# Designing a minibinder for an OsmC family protein

The target is an OsmC family protein: MTTPTTPTELWVQRTGTRRYTGHSSRGAEVLIGSEDVEGVFTPGELLKIALGACTGMSSDKPLSRRLGDDYDATIRVSGPADRENEVYPVLSEILEVDLSELDAEAAQRLLVVVERAVEAVCTVGRTIKAGAEVNLAIETD

The starting binder is: GPPDNYVEMIIEDGQSIARMVLSDGRTVDLPVYPNDDKEEVLADILDIFRRMMPDESEEAYRAFEARARRALQ

A model of the two together, with the target as the first chain:
């Protein structure tokens, strides 16, 4: 049925004071740092970007089936930190997509299908809503 | 044997719903409207099934497709 694939490895390497670079074994990189550093994402921003991208990817087939493979969409993401508790208590997404080429009933049906697809298959969103167990091991040598 | 994946049609508050029932106990509800293109509804169902059950064999997928198509008839 499937050829086993090597799981993607992920690591984050310190590159300077409050600066890190994320890597994947597939060659992807992302620059990470504090809010005052130009050209990088903060960890909180990447969390929100990951959520938005997952929503977009979860909605892609129902949208592209109706709108064509070249449709445009933007997911706006937000979530202010609760600084006292160091969490994001609310994360918000707005999926922006032009449905004007569809009649009103078709557009409304599509919105429901998209909502149900995202609820069912967006792993990032489902993980955040469930709360994941996080384990840290420190290895020294 | 193990539970099958299937679709059942139900009515809630006057709304026709295609309920996907997955072998692992999960369900997904999609509304079905009177003028829907049934092939489009089926495509939406199958896309979700592939995403939620990526390890199912092609034969299990085809069996689910046949059951879903029959349910939507």
């Amino acid at each position: 049925m499937t050829t086993p694939t090597t799981p993607t490895e992920l690591w984050v390497q310190r590159t300077g004071t409050r600066r890190y670079t994320g890597h994947s074994s597939r060659g992807a990189e992302v620059l990470i740092g504090s809010e005052d550093v130009e050209g990088v994402f903060t960890p909180g921003e990447l969390l929100k970007i990951a959520l938005g991208a997952c929503t977009g990817m979860s909605s892609d087939k129902p949208l592209s089936r109706r709108l064509g493979d070249d449709y445009d969409a933007t997911i706006r993401v937000s979530g202010p930190a609760d600084r006292e508790n160091e969490v994001y208590p609310v994360l918000s997404e707005i999926l922006e997509v032009d449905l004007s080429e569809l009649d009103a009933e078709a557009a409304q049906r599509l919105l429901v299908v998209v909502e149900r697809a995202v609820e069912a298959v967006c792993t990032v969103g489902r993980t955040i809503k469930a709360g994941a167990e996080v384990n840290l091991a420190i290895e020294t040598d | 044997g193990p539970p099958d994946n299937y679709v059942e049609m139900i009515i809630e508050d006057g709304q026709s719903i295609a309920r996907m029932v997955l072998s692992d106990g999960r369900t997904v509800d999609l509304p079905v409207y009177p003028n829907d293109d049934k092939e489009e509804v089926l495509a939406d169902i199958l896309d979700i099934f592939r995403r939620m059950m990526p390890d199912e064999s092609e034969e299990a997928y085809r069996a689910f497709e046949a059951r879903a198509r029959r349910a939507l008839q």

All structures and binding changes described here are computed predictions, not laboratory measurements.

## The third strand and first helix

What happens when the binder takes the mutations Asp29→His and Glu40→Asp?

Result: The calculation disfavors this design. His29 keeps the backbone hydrogen bond to target Arg116, but in the first helix Asp40 loses glutamate's packing and salt bridge with target Arg66. The shorter side chain probably lacks the reach.

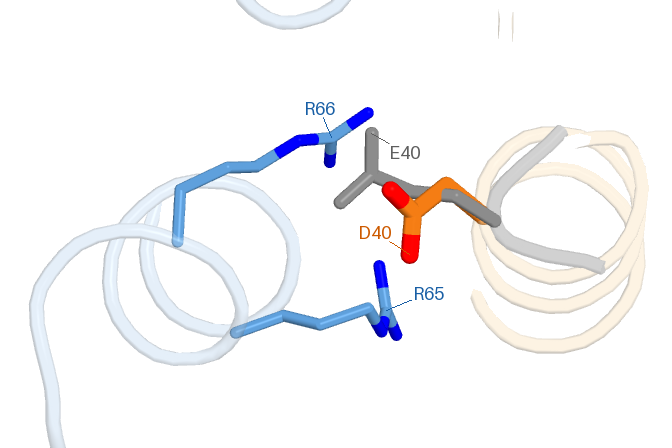
Glu40→Asp beside target Arg65 and Arg66, with the old side chain gray, the new one orange and target residues blue. These views use one predicted model apiece and draw its polar contacts as dashes; some don't hold up in repeat predictions, and the text doesn't count them.

How do Asp29→Gln, Asp36→Ser and Asp55→Ala compare with the start?

Result: A predicted gain makes this the best design so far. Gln29 preserves the backbone bond to target Arg116, and position 55 has no steady contact either way. Ser36 gives up a salt bridge to target Arg109, which binder Asn35 now hydrogen-bonds instead. No mutation can be credited alone.

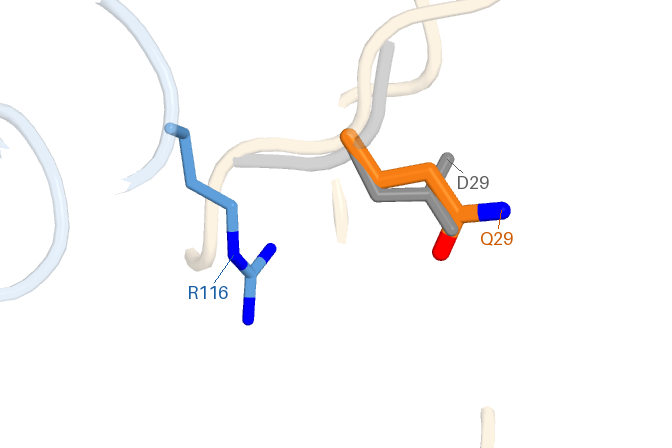
Asp29→Gln with target Arg116.

What follows from adding Asp47→Glu, Arg51→His and Glu58→His?

Result: The predicted loss is large. Glu47 still packs against target Lys61 and pairs with Arg65, while binder position 58 stays off the interface. His51 touches target Val121 but loses arginine's hydrogen bond to its backbone, which may be only part of the explanation.

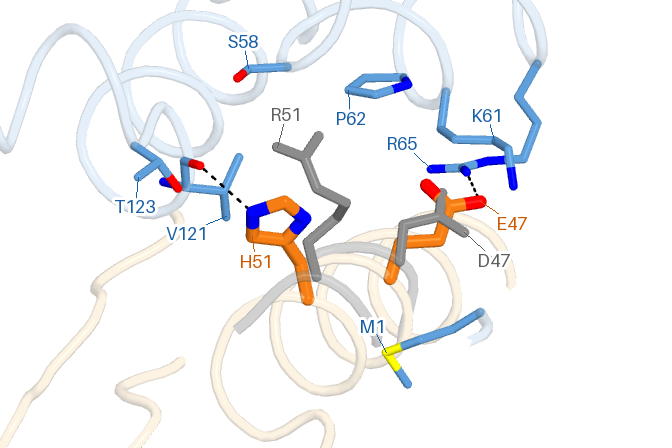
Asp47→Glu and Arg51→His near target Lys61, Arg65 and Val121.

What do Gln29→Met and, in the loop after the strand, Tyr33→Ile do?

Result: The design underperforms in silico. Met29 retains the backbone bond, and Ile33 packs against target Glu105 as well as Arg109. However, binder Asn35 loses its hydrogen bonds to both, and binder Val28 stops packing on target Ala120. Replacing the ring may unsettle the loop.

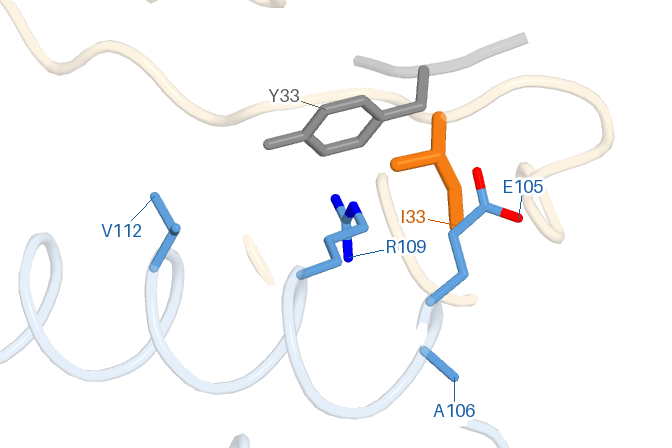
Tyr33→Ile near target Glu105 and Arg109.

How does a design with Leu30→Tyr, Asp47→Met and Arg50→Lys fare?

Result: It is far inferior by the score, and no reliable complex is predicted. Binder Arg50 had no steady contact, so suspicion falls on the others: tyrosine may crowd the place where Leu30 met target Arg116, and methionine cannot reproduce Asp47's salt bridge to target Arg65.

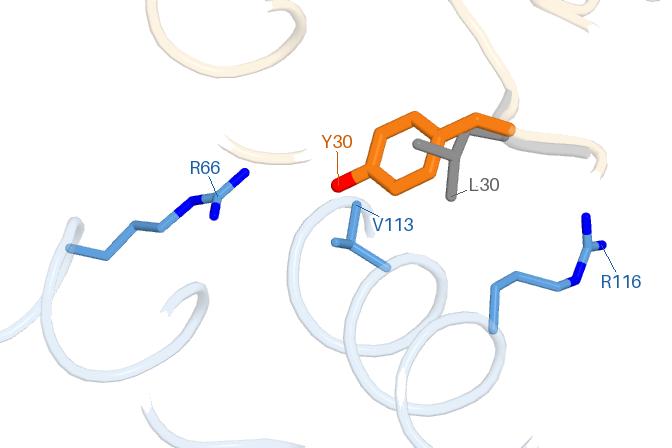
Leu30→Tyr overlaid on the earlier pose, near target Val113 and Arg116.

What is the effect of Tyr33→Gln with Glu40→Arg?

Result: The predicted effect is strongly negative, leaving the binder's placement uncertain. The pair removes the ring that lay against target Arg109 and puts a positive charge where glutamate paired with target Arg66. Repulsion is a plausible contributor.

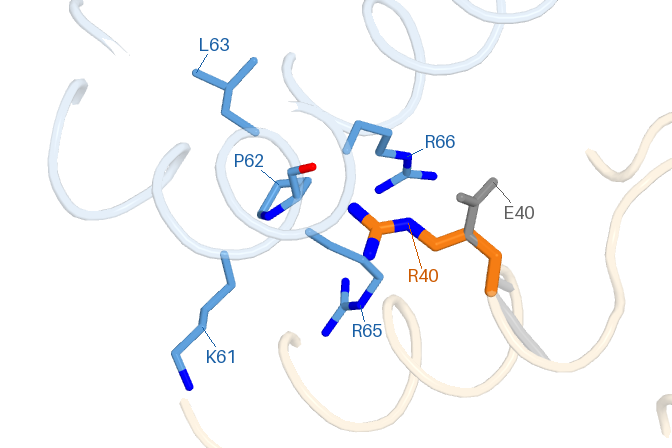
Glu40→Arg overlaid on the earlier pose, near target Arg65 and Arg66.

## The loop and its neighbors

What comes of Leu30→Pro and Asn35→Met?

Result: The calculation heavily disfavors them and finds no trustworthy pose. Proline lacks a backbone NH and could distort the strand beside target Arg116. Methionine cannot replace the hydrogen bonds that binder Asn35 made to target Glu105 and Arg109.

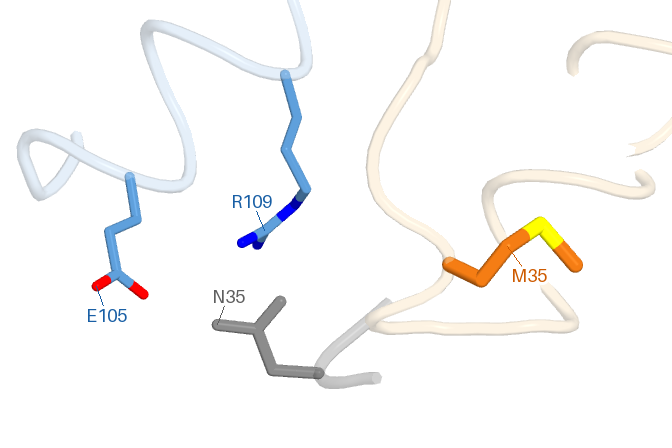
Asn35→Met overlaid on the earlier pose, with target Glu105 and Arg109.

How do Gln29→Tyr, Leu30→Glu and Ser36→Leu perform together?

Result: They underperform badly in silico, without a dependable binding mode. Glutamate might seem a natural partner for target Arg116, but Leu30 packed against that residue, and a charge may suit such a sheltered spot poorly. The bulkier residues at binder positions 29 and 36 could also contribute.

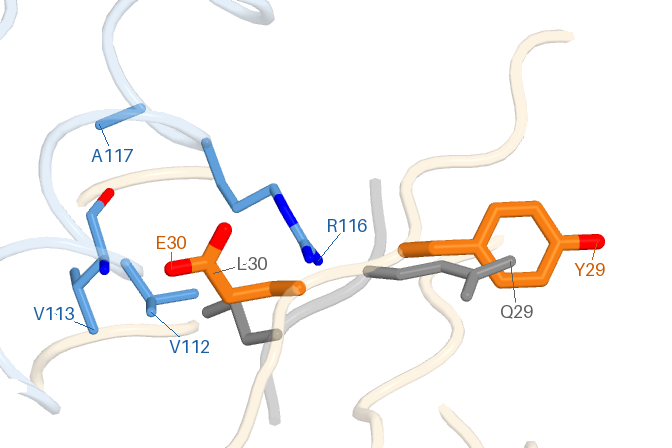
Leu30→Glu and Gln29→Tyr overlaid on the earlier pose, near target Val113 and Arg116.

What about Asn35→Leu, Ser36→Ala and Glu40→Lys?

Result: A large predicted loss follows, again with no convincing complex. The loop loses the polar side chain that bonded to target Glu105 and Arg109. Lys40, like arginine before it, would bring positive charge toward target Arg66.

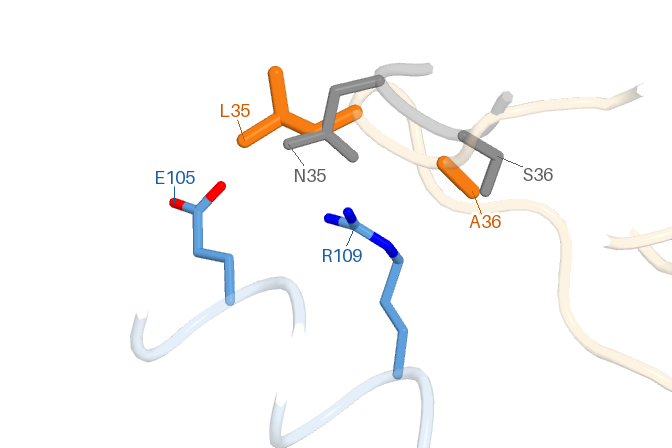
Asn35→Leu and Ser36→Ala overlaid on the earlier pose, with target Glu105 and Arg109.

What do Ala43→Lys and Asp47→Glu do in the first helix?

Result: This design is inferior by the score. Lys43 packs against target Arg65 as alanine did, Glu47 keeps its salt bridge there, and binder Glu40 adds another. The contacts do not explain the decline, though lysine beside arginine may be costly.

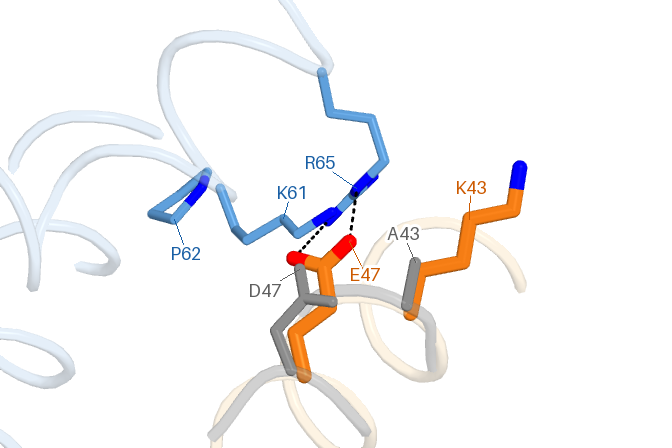
Ala43→Lys and Asp47→Glu near target Lys61 and Arg65.

How do Asn35→Trp and Arg51→Gln compare with the best design so far?

Result: The design outperforms it in silico and takes its place. Trp35 trades asparagine's hydrogen bonds for packing across target Glu105, Ala106 and Arg109, perhaps covering them as methionine and leucine could not. Gln51 still packs on target Val121 without the backbone bond, so that bond appears dispensable. Target Arg109 also gains a hydrogen bond to binder Pro31's backbone and a salt bridge with binder Asp44, which leaves target Arg65. The two mutations' shares cannot be separated.

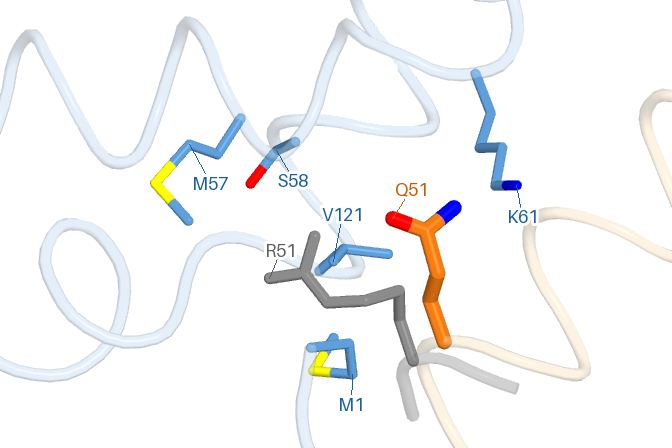
Arg51→Gln near target Met57, Lys61 and Val121.

What happens to the strand with Val28→Leu and Leu30→Ser?

Result: The predicted effect is sharply negative. Leu28, like valine, only grazes the target. Ser30 makes a backbone hydrogen bond to target Arg116 but loses leucine's packing there and on target Val113, while binder Pro31 and Tyr33 lose their hold on target Arg109. Leucine probably helps seat the whole strand.

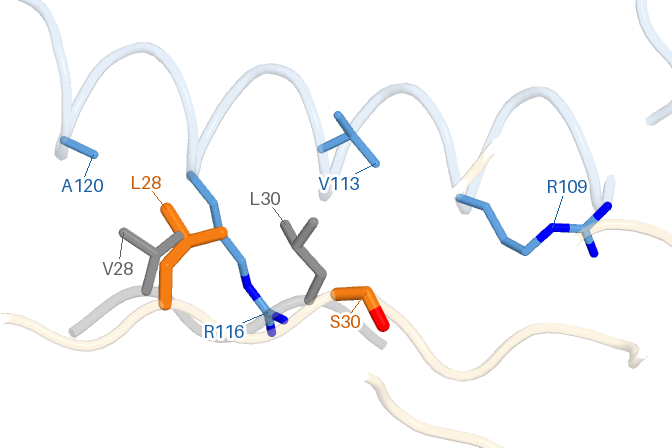
Val28→Leu and Leu30→Ser near target Val113, Arg116 and Ala120.

## Around the helix and the interface rim

How does the helix respond to Glu40→Tyr and Ile48→Met?

Result: The calculation strongly disfavors the pair. Tyr40 packs against target Arg65 and Arg66 but forfeits the salt bridge. Met48 meets target Ala117 just as isoleucine did. Tyrosine's bulk or methionine's flexibility could be responsible.

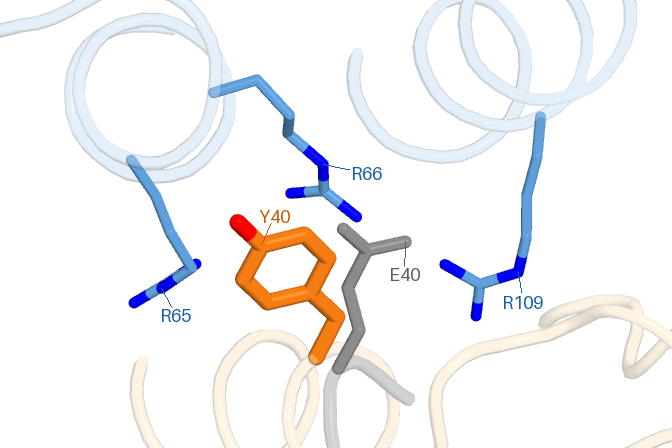
Glu40→Tyr with target Arg65, Arg66 and Arg109.

What if Ser36→Asp and Ala55→Asp restore the starting residues?

Result: A predicted loss follows. Asp36 regains its salt bridge with target Arg109, but binder Tyr33 stops packing on that arginine and binder Trp35 leaves target Ala106. Asp55 only brushes the target's N-terminus. The ion pair seems to compete with the aromatic packing.

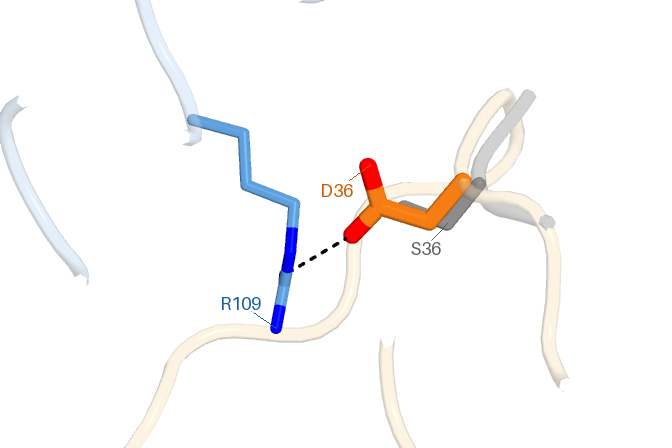
Ser36→Asp with target Arg109.

What do Leu22→Met in the second strand and Asp24→Asn in the adjoining loop bring?

Result: The design is superior by the score and becomes the best design so far. Neither position contacts the target steadily, before or after. Nearby, binder Arg26 gains a hydrogen bond to the backbone of target Ala120, despite approaching the like-charged target Arg126. The benefit is presumably indirect, perhaps because removing Asp24's charge frees Arg26.

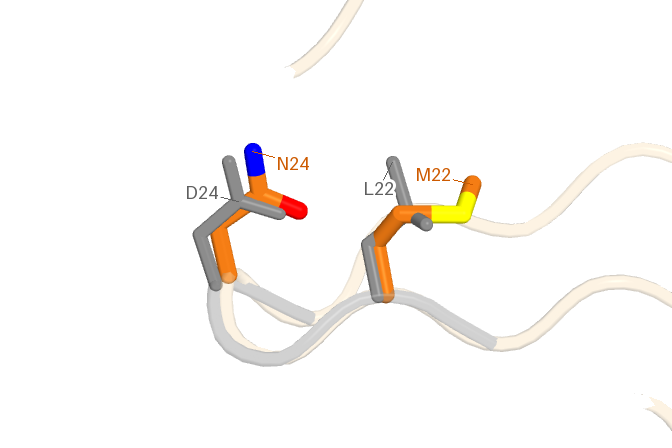
Leu22→Met and Asp24→Asn, with no target residue close enough to draw.

What is the effect of Glu40→Gln with Gln51→Met?

Result: The score is essentially unchanged, and the mutations are not kept. Gln40 packs against target Arg66 without a salt bridge, while Met51 adds target Lys61 to its contact with Val121. The effects may cancel, or length and shape may matter more at binder position 40 than negative charge.

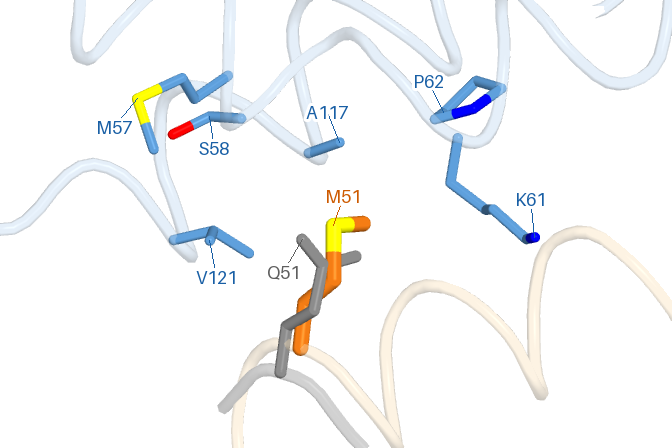
Gln51→Met near target Lys61 and Val121.

What happens when Trp35→Asn and Ser36→Trp move the tryptophan along the loop?

Result: The design underperforms by a wide margin in silico. Asn35 keeps the hydrogen bond that Trp35 makes to target Glu105 in the best design so far, but none of its packing. Trp36 lies against target Arg109 and Val112, yet binder Pro31 and Tyr33 lose their contacts with Arg109, and binder Glu40 stops packing on target Arg66. The ring's placement appears to matter.

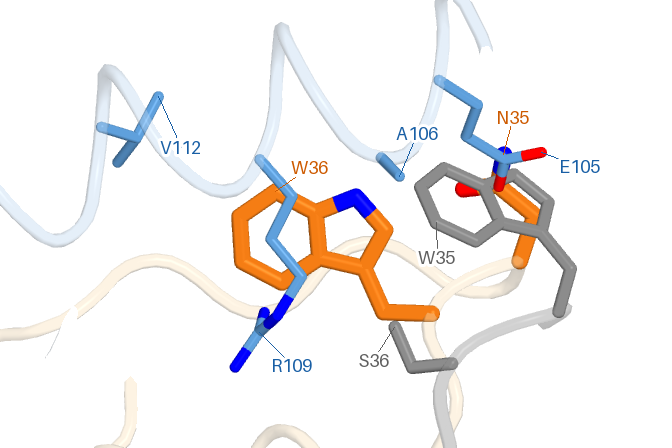
Trp35→Asn and Ser36→Trp near target Glu105, Ala106, Arg109 and Val112.

## The interface as a whole

The best design overall carries Leu22→Met, Asp24→Asn, Asp29→Gln, Asn35→Trp, Asp36→Ser, Arg51→Gln and Asp55→Ala. It is far superior to the start by the score, and its interface is predicted with confidence.

Its sequence is: GPPDNYVEMIIEDGQSIARMVMSNGRTVQLPVYPWSDKEEVLADILDIFRQMMPAESEEAYRAFEARARRALQ

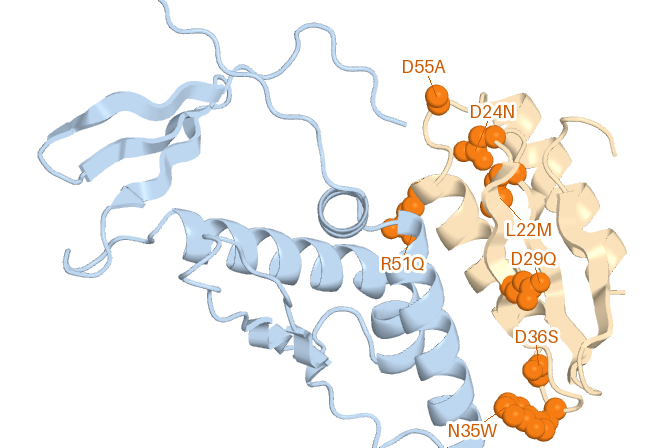
The final complex, with the target pale blue, the binder pale orange and side chains that differ from the start as orange spheres.

Because mutations came in groups, each position's preference is an inference. Along the binder's strand, the predictions favor a backbone hydrogen bond from position 29 and leucine at 30, both meeting target Arg116, with Pro31 against target Val112. In the loop they favor aromatic Tyr33 and Trp35 around target Arg109, followed by a small, neutral serine at 36.

In the binder's helix, they favor acidic Asp44 and Asp47 facing target Arg65, Arg66 and Arg109, a small alanine at 43, and glutamate or possibly glutamine at 40. Binder Ile48 and Met52 supply nonpolar packing on target Ala117 and Ala120, while glutamine or perhaps methionine at 51 covers target Val121.

The predictions argue against replacing binder Leu30 or Tyr33, lengthening Asp47, placing positive charge at 40 or 43, and putting bulk or an acid at 36. On this arginine-rich surface, an extra salt bridge is not favored when it comes at the expense of packing.